Biochemist: The target is a BrnT family toxin from Alphaproteobacteria: MEFEWDENKRLANIAKHGIDFRIAITVFLAPAALRRSDRNEERWITIGPVRHRLVAVVWTPRGEAKRIISARPARPDEREDYARHVGGHPVG

The starting binder is this nanobody: DVQLVESGGGLVQPGGSLRLSCAASGFTFSNYVMGWFRQAPGKEREFIGAISPDGKLKYYAISERGRFTISRDNSKNTLYLQMNSLRPEDTAVYYCAAIDYALLLEGDSDGFEYWGQGTLVTVSS

Structure prediction before any mutation:
């Protein structure tokens, strides 16, 4: 799997949410819920476990790569989506 | 002693391709995130991309995606950088670097721990 991001956005996401994109991409290695979140372009939210918490990773396709836009704690409705789709354990 | 030794640099024409190698020793290669950096004359060191210990996750600087491909062979303790469609602005010393994945996952380190000495790539007519 291939990824890209703006380095300044990675640093800003750490400052804002305490989540490093380099860690957040591990969400793609385990079962996860997927939600469409289009804006001016095709945009997706992947919800899954990252370091013992549920994280929502926002991304857009760029050829064969996923461009990571942000990573933040999953919202209540996103946690419900995760539990419903993967039969997993809701993480607080 | 940890050692990272880059090779495969040289002179190449614009539009050409080059494959760099980085031979690693002195640590458990399969536990490390490996990365490529470069430094052009008079410029700051620039991130190119990195690859997870098992090779399943790769991430690139936006400007380099699509032309450069990172790979690794854990059986040979070797990291690779395939560079295509080379341009004169790609002229730089290329470095490999390593960070312990466990330190990264625990949030204990943000920077690469070990660095090679570099290999020169010159793209010129």
């Amino acid at each position: 799997m291939e990824f890209e991001w703006d380095e300044n956005k990675r640093l800003a996401n750490i400052a804002k949410h305490g989540i490093d994109f380099r860690i957040a991409i591990t969400v793609f290695l385990a079962p996860a819920a997927l939600r469409r979140s289009d804006r001016n372009e095709e945009r997706w939210i992947t919800i899954g476990p990252v370091r013992h918490r549920l994280v929502a990773v926002v991304w857009t396709p760029r050829g064969e790569a996923k461009r990571i836009i942000s990573a933040r704690p999953a919202r209540p409705d996103e946690r419900e989506d995760y539990a419903r789709h993967v039969g997993g354990h809701p993480v607080g | 002693d940890v050692q990272l030794v880059e090779s495969g640099g040289g002179l190449v024409q614009p539009g050409g391709s080059l494959r760099l190698s980085c031979a690693a020793s002195g640590f458990t290669f399969s536990n490390y995130v490996m990365g490529w950096f470069r430094q052009a004359p008079g410029k700051e060191r620039e991130f190119i991309g990195a690859i997870s210990p098992d090779g399943k996750l790769k991430y690139y600087a936006i400007s380099e995606r699509g032309r450069f491909t990172i790979s690794r062979d854990n059986s040979k303790n070797t990291l690779y950088l395939q560079m295509n469609s080379l341009r004169p602005e790609d002229t730089a010393v290329y470095y490999c670097a390593a960070i312990d994945y466990a330190l990264l996952l625990e949030g204990d380190s943000d920077g690469f721990e070990y660095w090679g000495q570099g290999t020169l790539v010159t793209v010129s007519s």

Structural biologist: Every structure and every verdict on binding here comes from computed predictions, not measurements.

Biochemist: Numbering sequentially along each chain, and taking the start as our reference, is the binder swap Lys58Met in CDR2 bad news for binding?

Structural biologist: Yes, very bad news in the prediction. Lys58 makes backbone hydrogen bonds with the target's Met1 and Phe3 and lies against its Glu2. With methionine, no reliable binding arrangement emerges. Methionine has the same backbone groups, so losing the positive charge beside Glu2 may be the trouble.

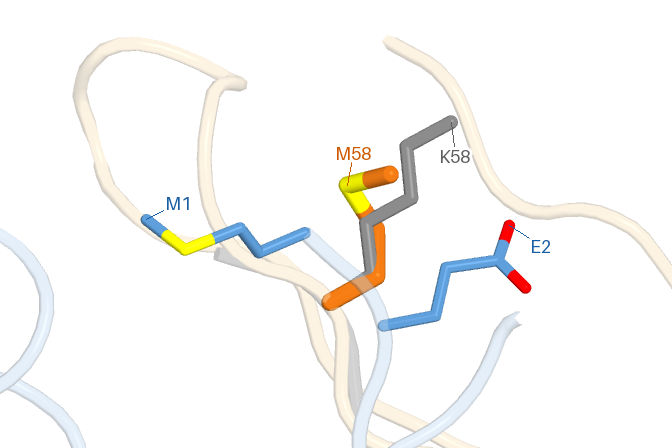
Lys58Met is overlaid on the earlier pose near target Met1 and Glu2, with the old side chain gray, the new one orange and target residues blue. Each close-up shows one of several predicted models, with close polar atoms joined by dashes; the description keeps to bonds found in a majority of the models.

Biochemist: Does Leu105Asp, in CDR3, weaken binding?

Structural biologist: Yes, predicted binding falls sharply. Leu105 rests against the target's Ile23, and its backbone hydrogen-bonds to the target's Arg51. The variant cannot be placed with confidence. A charged group may be a poor substitute for leucine in these partly hydrophobic surroundings.

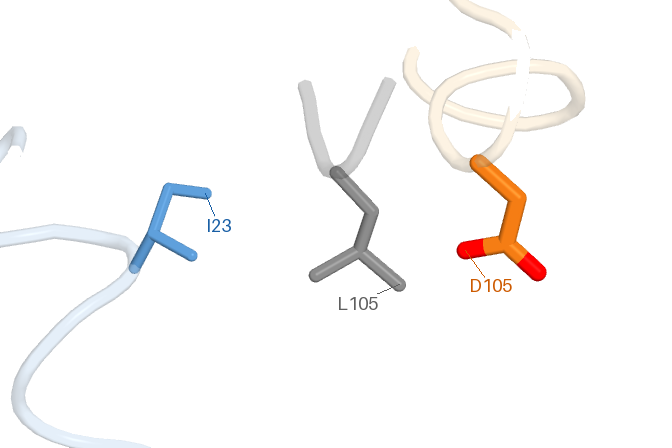
Leu105Asp is overlaid on the earlier pose beside target Ile23.

Biochemist: Is the nanobody a worse binder than the reference after Tyr59Phe in CDR2?

Structural biologist: Yes, it is predicted to bind far worse. Tyr59 nestles against the target's Phe3, Trp5 and Arg22, whereas the variant finds no convincing fit. Only a hydroxyl is removed, and the contacts don't explain so large an effect in this background.

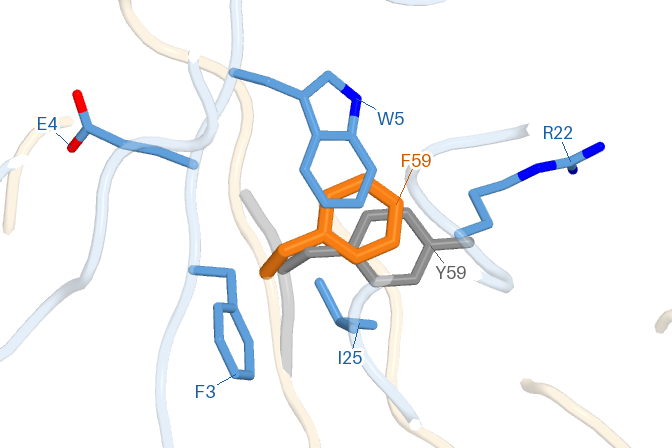
Tyr59Phe is overlaid on the earlier pose among target Phe3, Trp5, Arg22 and Ile25.

Biochemist: How would Tyr101Ser, in CDR3, change the interaction with the target?

Structural biologist: It would be expected to weaken it greatly. Tyr101 only grazes the target's Thr26, yet with serine the binder's placement becomes uncertain. Perhaps the ring supports the shape of CDR3.

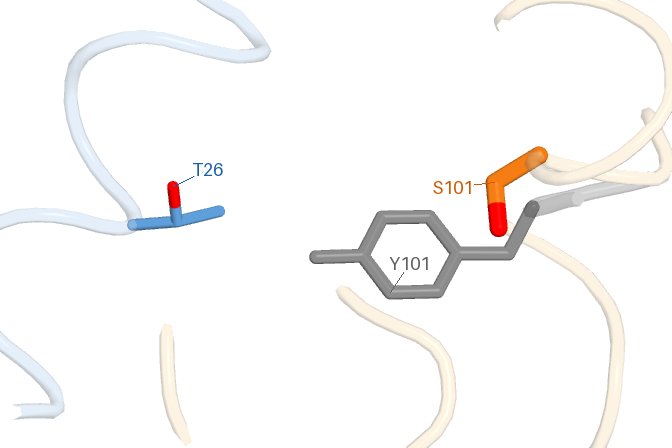
Tyr101Ser is overlaid on the earlier pose beside target Thr26.

Biochemist: Is Tyr101Gly bad news for binding?

Structural biologist: Yes, computed binding is much poorer. The light touch on the target's Thr26 again gives way to an unreliable model. Glycine removes the ring and adds flexibility, which fits the idea that this tyrosine braces the loop.

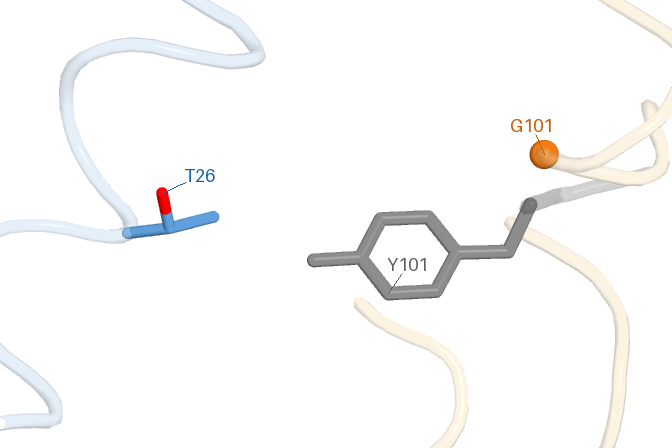
Tyr101Gly is overlaid on the earlier pose next to target Thr26.

Biochemist: Does Lys56Arg, in CDR2, weaken binding?

Structural biologist: No, it strengthens predicted binding, and this variant becomes the reference. Both residues hydrogen-bond backbone to backbone with the target's Met1 and lean on its Leu29. Elsewhere, the binder's Ile62 loses contact with the target's Asp6. Arginine keeps the charge and offers a broader, flatter tip, but the contacts show no clear reason for the gain.

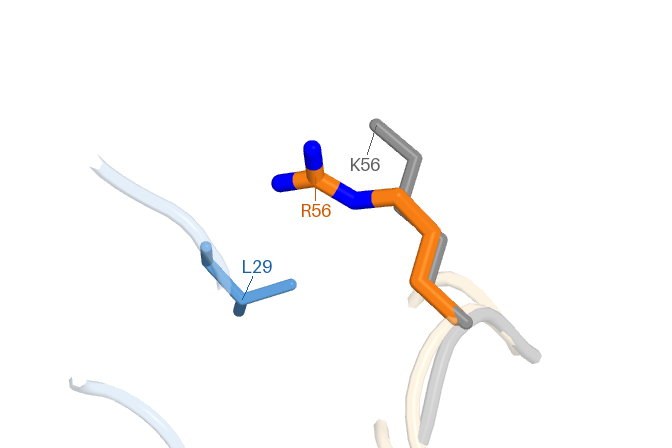
Lys56Arg is shown beside target Leu29.

Biochemist: With Leu103Lys in CDR3, does the nanobody bind worse than this reference?

Structural biologist: No, it is predicted to bind better, so the reference now carries Arg56 and Lys103. Neither leucine nor lysine makes a lasting contact with the target here. Lysine might suit a solvent-facing position better, though that is only an inference.

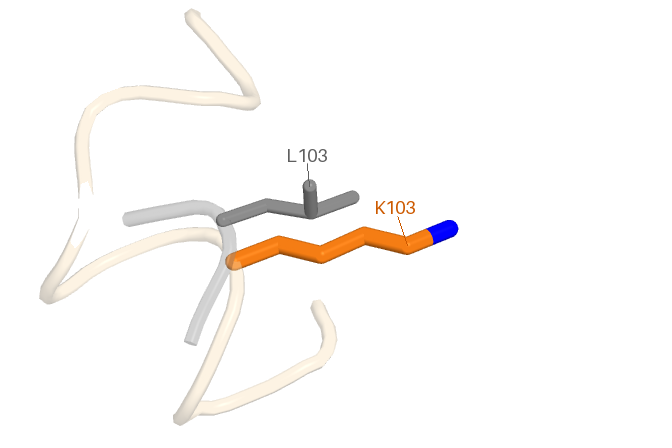
Leu103Lys is shown with no target residue close enough to draw.

Biochemist: How would Arg56Phe change the interaction?

Structural biologist: It would weaken it severely, according to the prediction. Arg56 has its backbone bond to the target's Met1 and its contact with Leu29, while the variant has no dependable docking position. Although Leu29 is hydrophobic, this spot seems to prefer a long, flexible, positive side chain to a rigid ring.

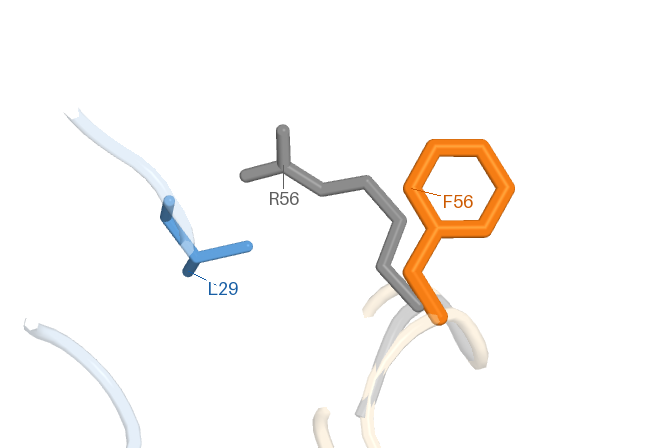
Arg56Phe is overlaid on the earlier pose beside target Leu29.

Biochemist: Is Leu104Trp, in CDR3, bad news for the binder?

Structural biologist: Yes, modelled binding is far worse. In the reference, Leu104 sits against Ile23 on the target's helix, and tryptophan lies against the target's Arg22 instead. The bulky indole may not fit this stretch of helix as comfortably as leucine does.

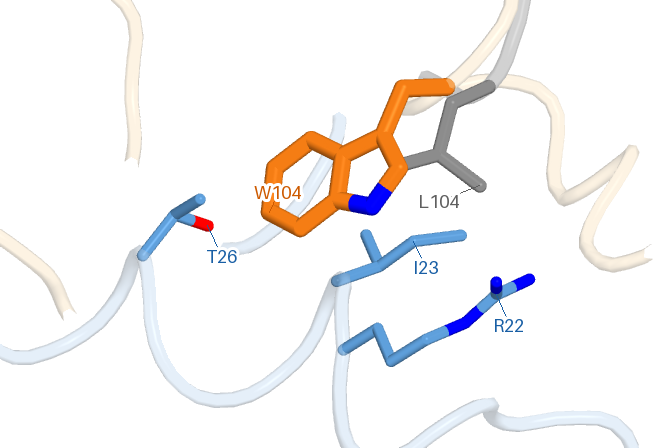
Leu104Trp is shown with target Arg22, Ile23 and Thr26.

Biochemist: Does Tyr59Asn weaken binding?

Structural biologist: Yes, the predicted loss is large. Tyr59 now touches the target's Ile25 as well as Phe3, Trp5 and Arg22, spanning a strand and a helix. Asparagine yields no trustworthy complex, probably because it is too small and polar to cover that largely hydrophobic patch.

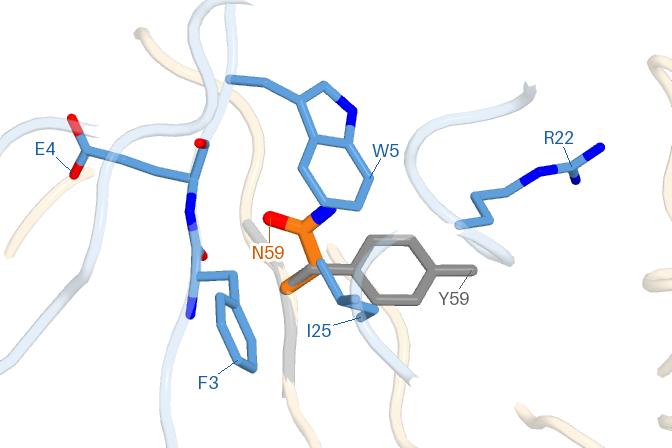
Tyr59Asn is overlaid on the earlier pose among target Phe3, Trp5, Arg22 and Ile25.

Biochemist: With Arg56 and Lys103 in place, does Tyr59Phe make a worse binder than the reference?

Structural biologist: No, it is predicted to bind about the same, and the reference keeps tyrosine. Phenylalanine preserves the contacts with the target's Phe3, Trp5, Arg22 and Ile25, and the binder's Arg65 gains a hydrogen bond to the backbone of the target's Arg62. The ring appears sufficient here. Since the same swap fares so badly in the starting design, its effect seems to depend on the rest of the binder.

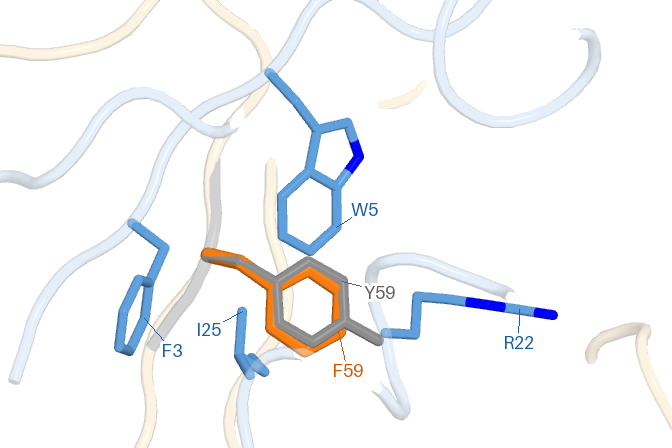
Tyr59Phe is shown among target Phe3, Trp5, Arg22 and Ile25.

Biochemist: How would Phe112Tyr, in CDR3, change the interaction?

Structural biologist: It would strengthen it, by the prediction, and Tyr112 joins the reference. Either ring just brushes the target's Arg22, while the binder's framework Arg65 picks up a contact with the target's Ala65. The added hydroxyl has no evident partner on the target, so the benefit may be indirect.

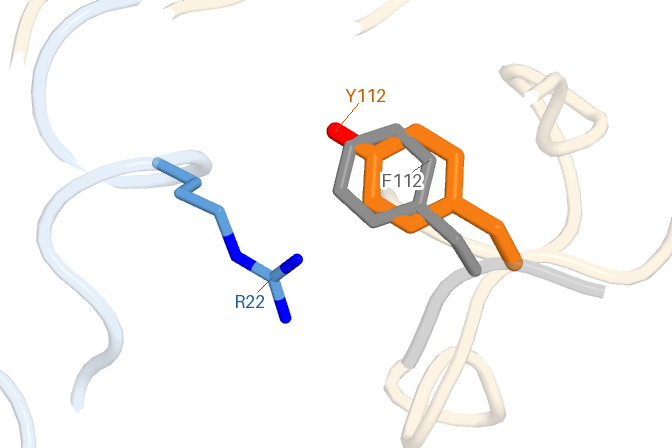
Phe112Tyr is shown beside target Arg22.

Biochemist: Is Tyr112Leu bad news for binding?

Structural biologist: Yes, expected binding drops steeply. The faint contact with the target's Arg22 no longer holds, and the binder shifts on the target. Both phenylalanine and tyrosine serve here, which suggests that an aromatic ring helps to position CDR3.

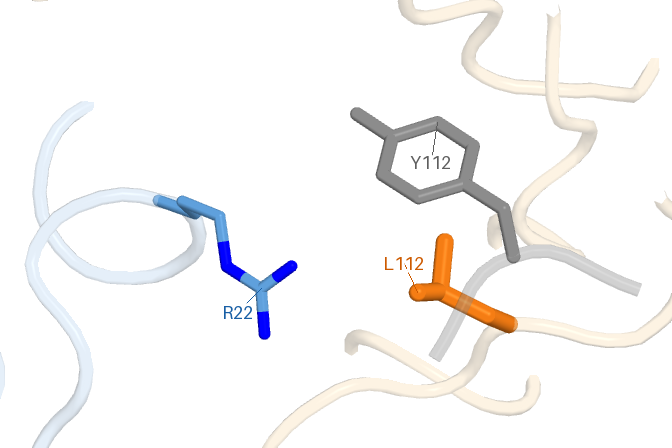
Tyr112Leu is shown near target Arg22.

Biochemist: Does Leu105Asp weaken binding in the present reference?

Structural biologist: Yes, predicted binding is weaker, though the drop is smaller than in the starting design. Leu105's backbone hydrogen bond to the target's Arg51 is replaced by a salt bridge from aspartate, and the binder's Tyr101 gains a backbone hydrogen bond to that arginine. The bridge may not repay the cost of drawing a charge out of water and giving up leucine's hydrophobic surface.

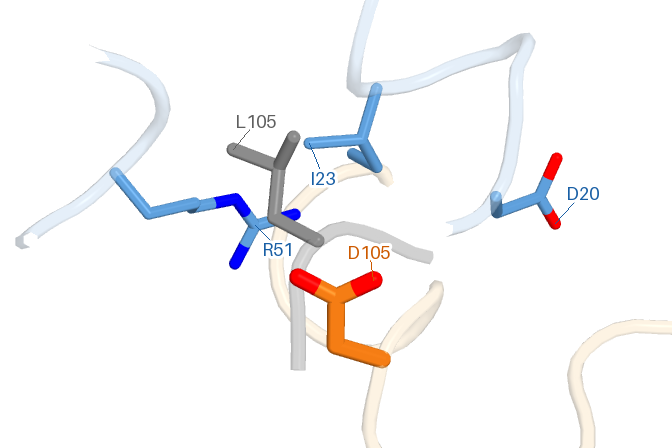
Leu105Asp is shown near target Asp20, Ile23 and Arg51, with the old binder overlaid on the new pose.

Biochemist: Is the nanobody a worse binder than the reference after Leu57Phe in CDR2?

Structural biologist: Yes, far worse in the model. Leu57 fits among the target's Met1, Phe3, Ile25, Thr26 and Leu29. Phenylalanine loses Thr26 while keeping the others, and the binder's neighbouring Arg56 comes away from Leu29. The ring is probably too large or too flat for this hydrophobic hollow.

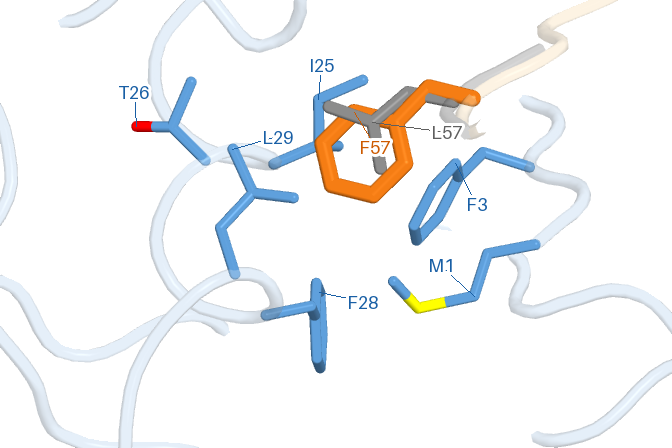
Leu57Phe is shown among target Met1, Phe3, Ile25, Thr26, Phe28 and Leu29.

Biochemist: How would Tyr59Asp change the interaction?

Structural biologist: It would be expected to weaken it drastically. Tyrosine covers the target's Phe3, Trp5, Arg22 and Ile25, whereas aspartate leaves the binder without a credible placement. As with asparagine, losing the ring is the likely cause, and a negative charge near Arg22 does not appear to compensate.

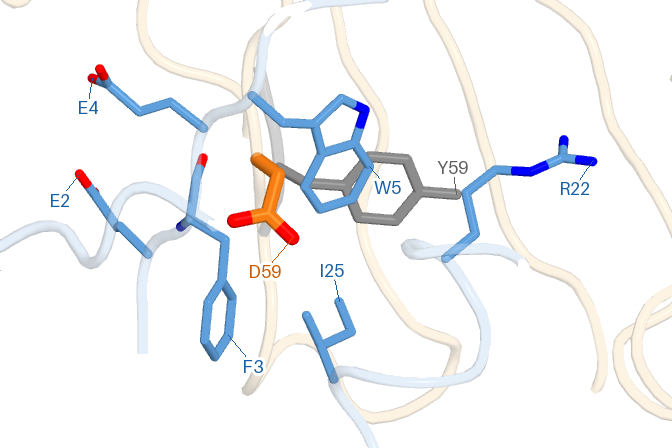
Tyr59Asp is overlaid on the earlier pose among target Phe3, Trp5, Arg22 and Ile25.

Biochemist: Which variant ranks best overall?

Structural biologist: The one combining Lys56Arg, Leu103Lys and Phe112Tyr. It is predicted to bind far better than the start, and its interface is modelled with confidence. Its sequence is: DVQLVESGGGLVQPGGSLRLSCAASGFTFSNYVMGWFRQAPGKEREFIGAISPDGRLKYYAISERGRFTISRDNSKNTLYLQMNSLRPEDTAVYYCAAIDYAKLLEGDSDGYEYWGQGTLVTVSS

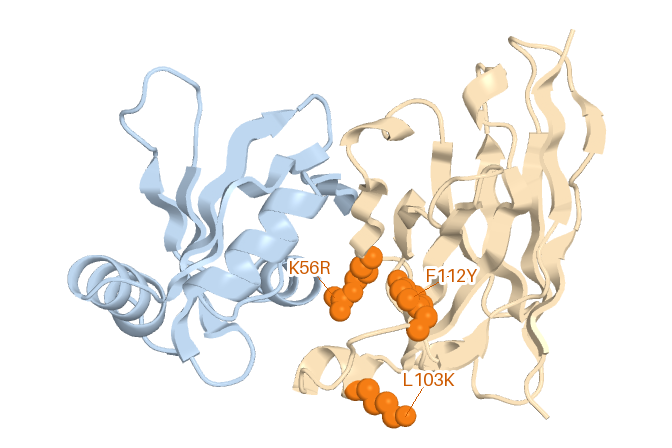
The whole final complex is shown with the target pale blue, the binder pale orange and the side chains changed by Lys56Arg, Leu103Lys and Phe112Tyr as orange spheres.

Biochemist: What does this target want from a binder?

Structural biologist: The predictions favor a CDR2 and adjoining framework that pair with the target's first strand, through backbone bonds from binder residues 56, 58 and 60 to Met1 and Phe3. Along that stretch they favor arginine at 56, leucine in the hydrophobic hollow at 57, lysine at 58 beside the target's Glu2, and an aromatic ring at 59, most dependably tyrosine. The binder's Tyr60, Ile62 and Arg65 extend the interface, with Arg65 forming a salt bridge to the target's Glu4, but no swap tests them.

In CDR3, the predictions favor leucines at 104 and 105, with 104 against the target's helix and the backbone of 105 and 106 bonding to the target's Arg51. They also favor tyrosines at 101 and 112 and lysine at 103, despite little or no direct contact. They argue against phenylalanine at 56 or 57, methionine at 58, tryptophan at 104, aspartate at 105 even when it forms a salt bridge, and removing the ring at 59, 101 or 112.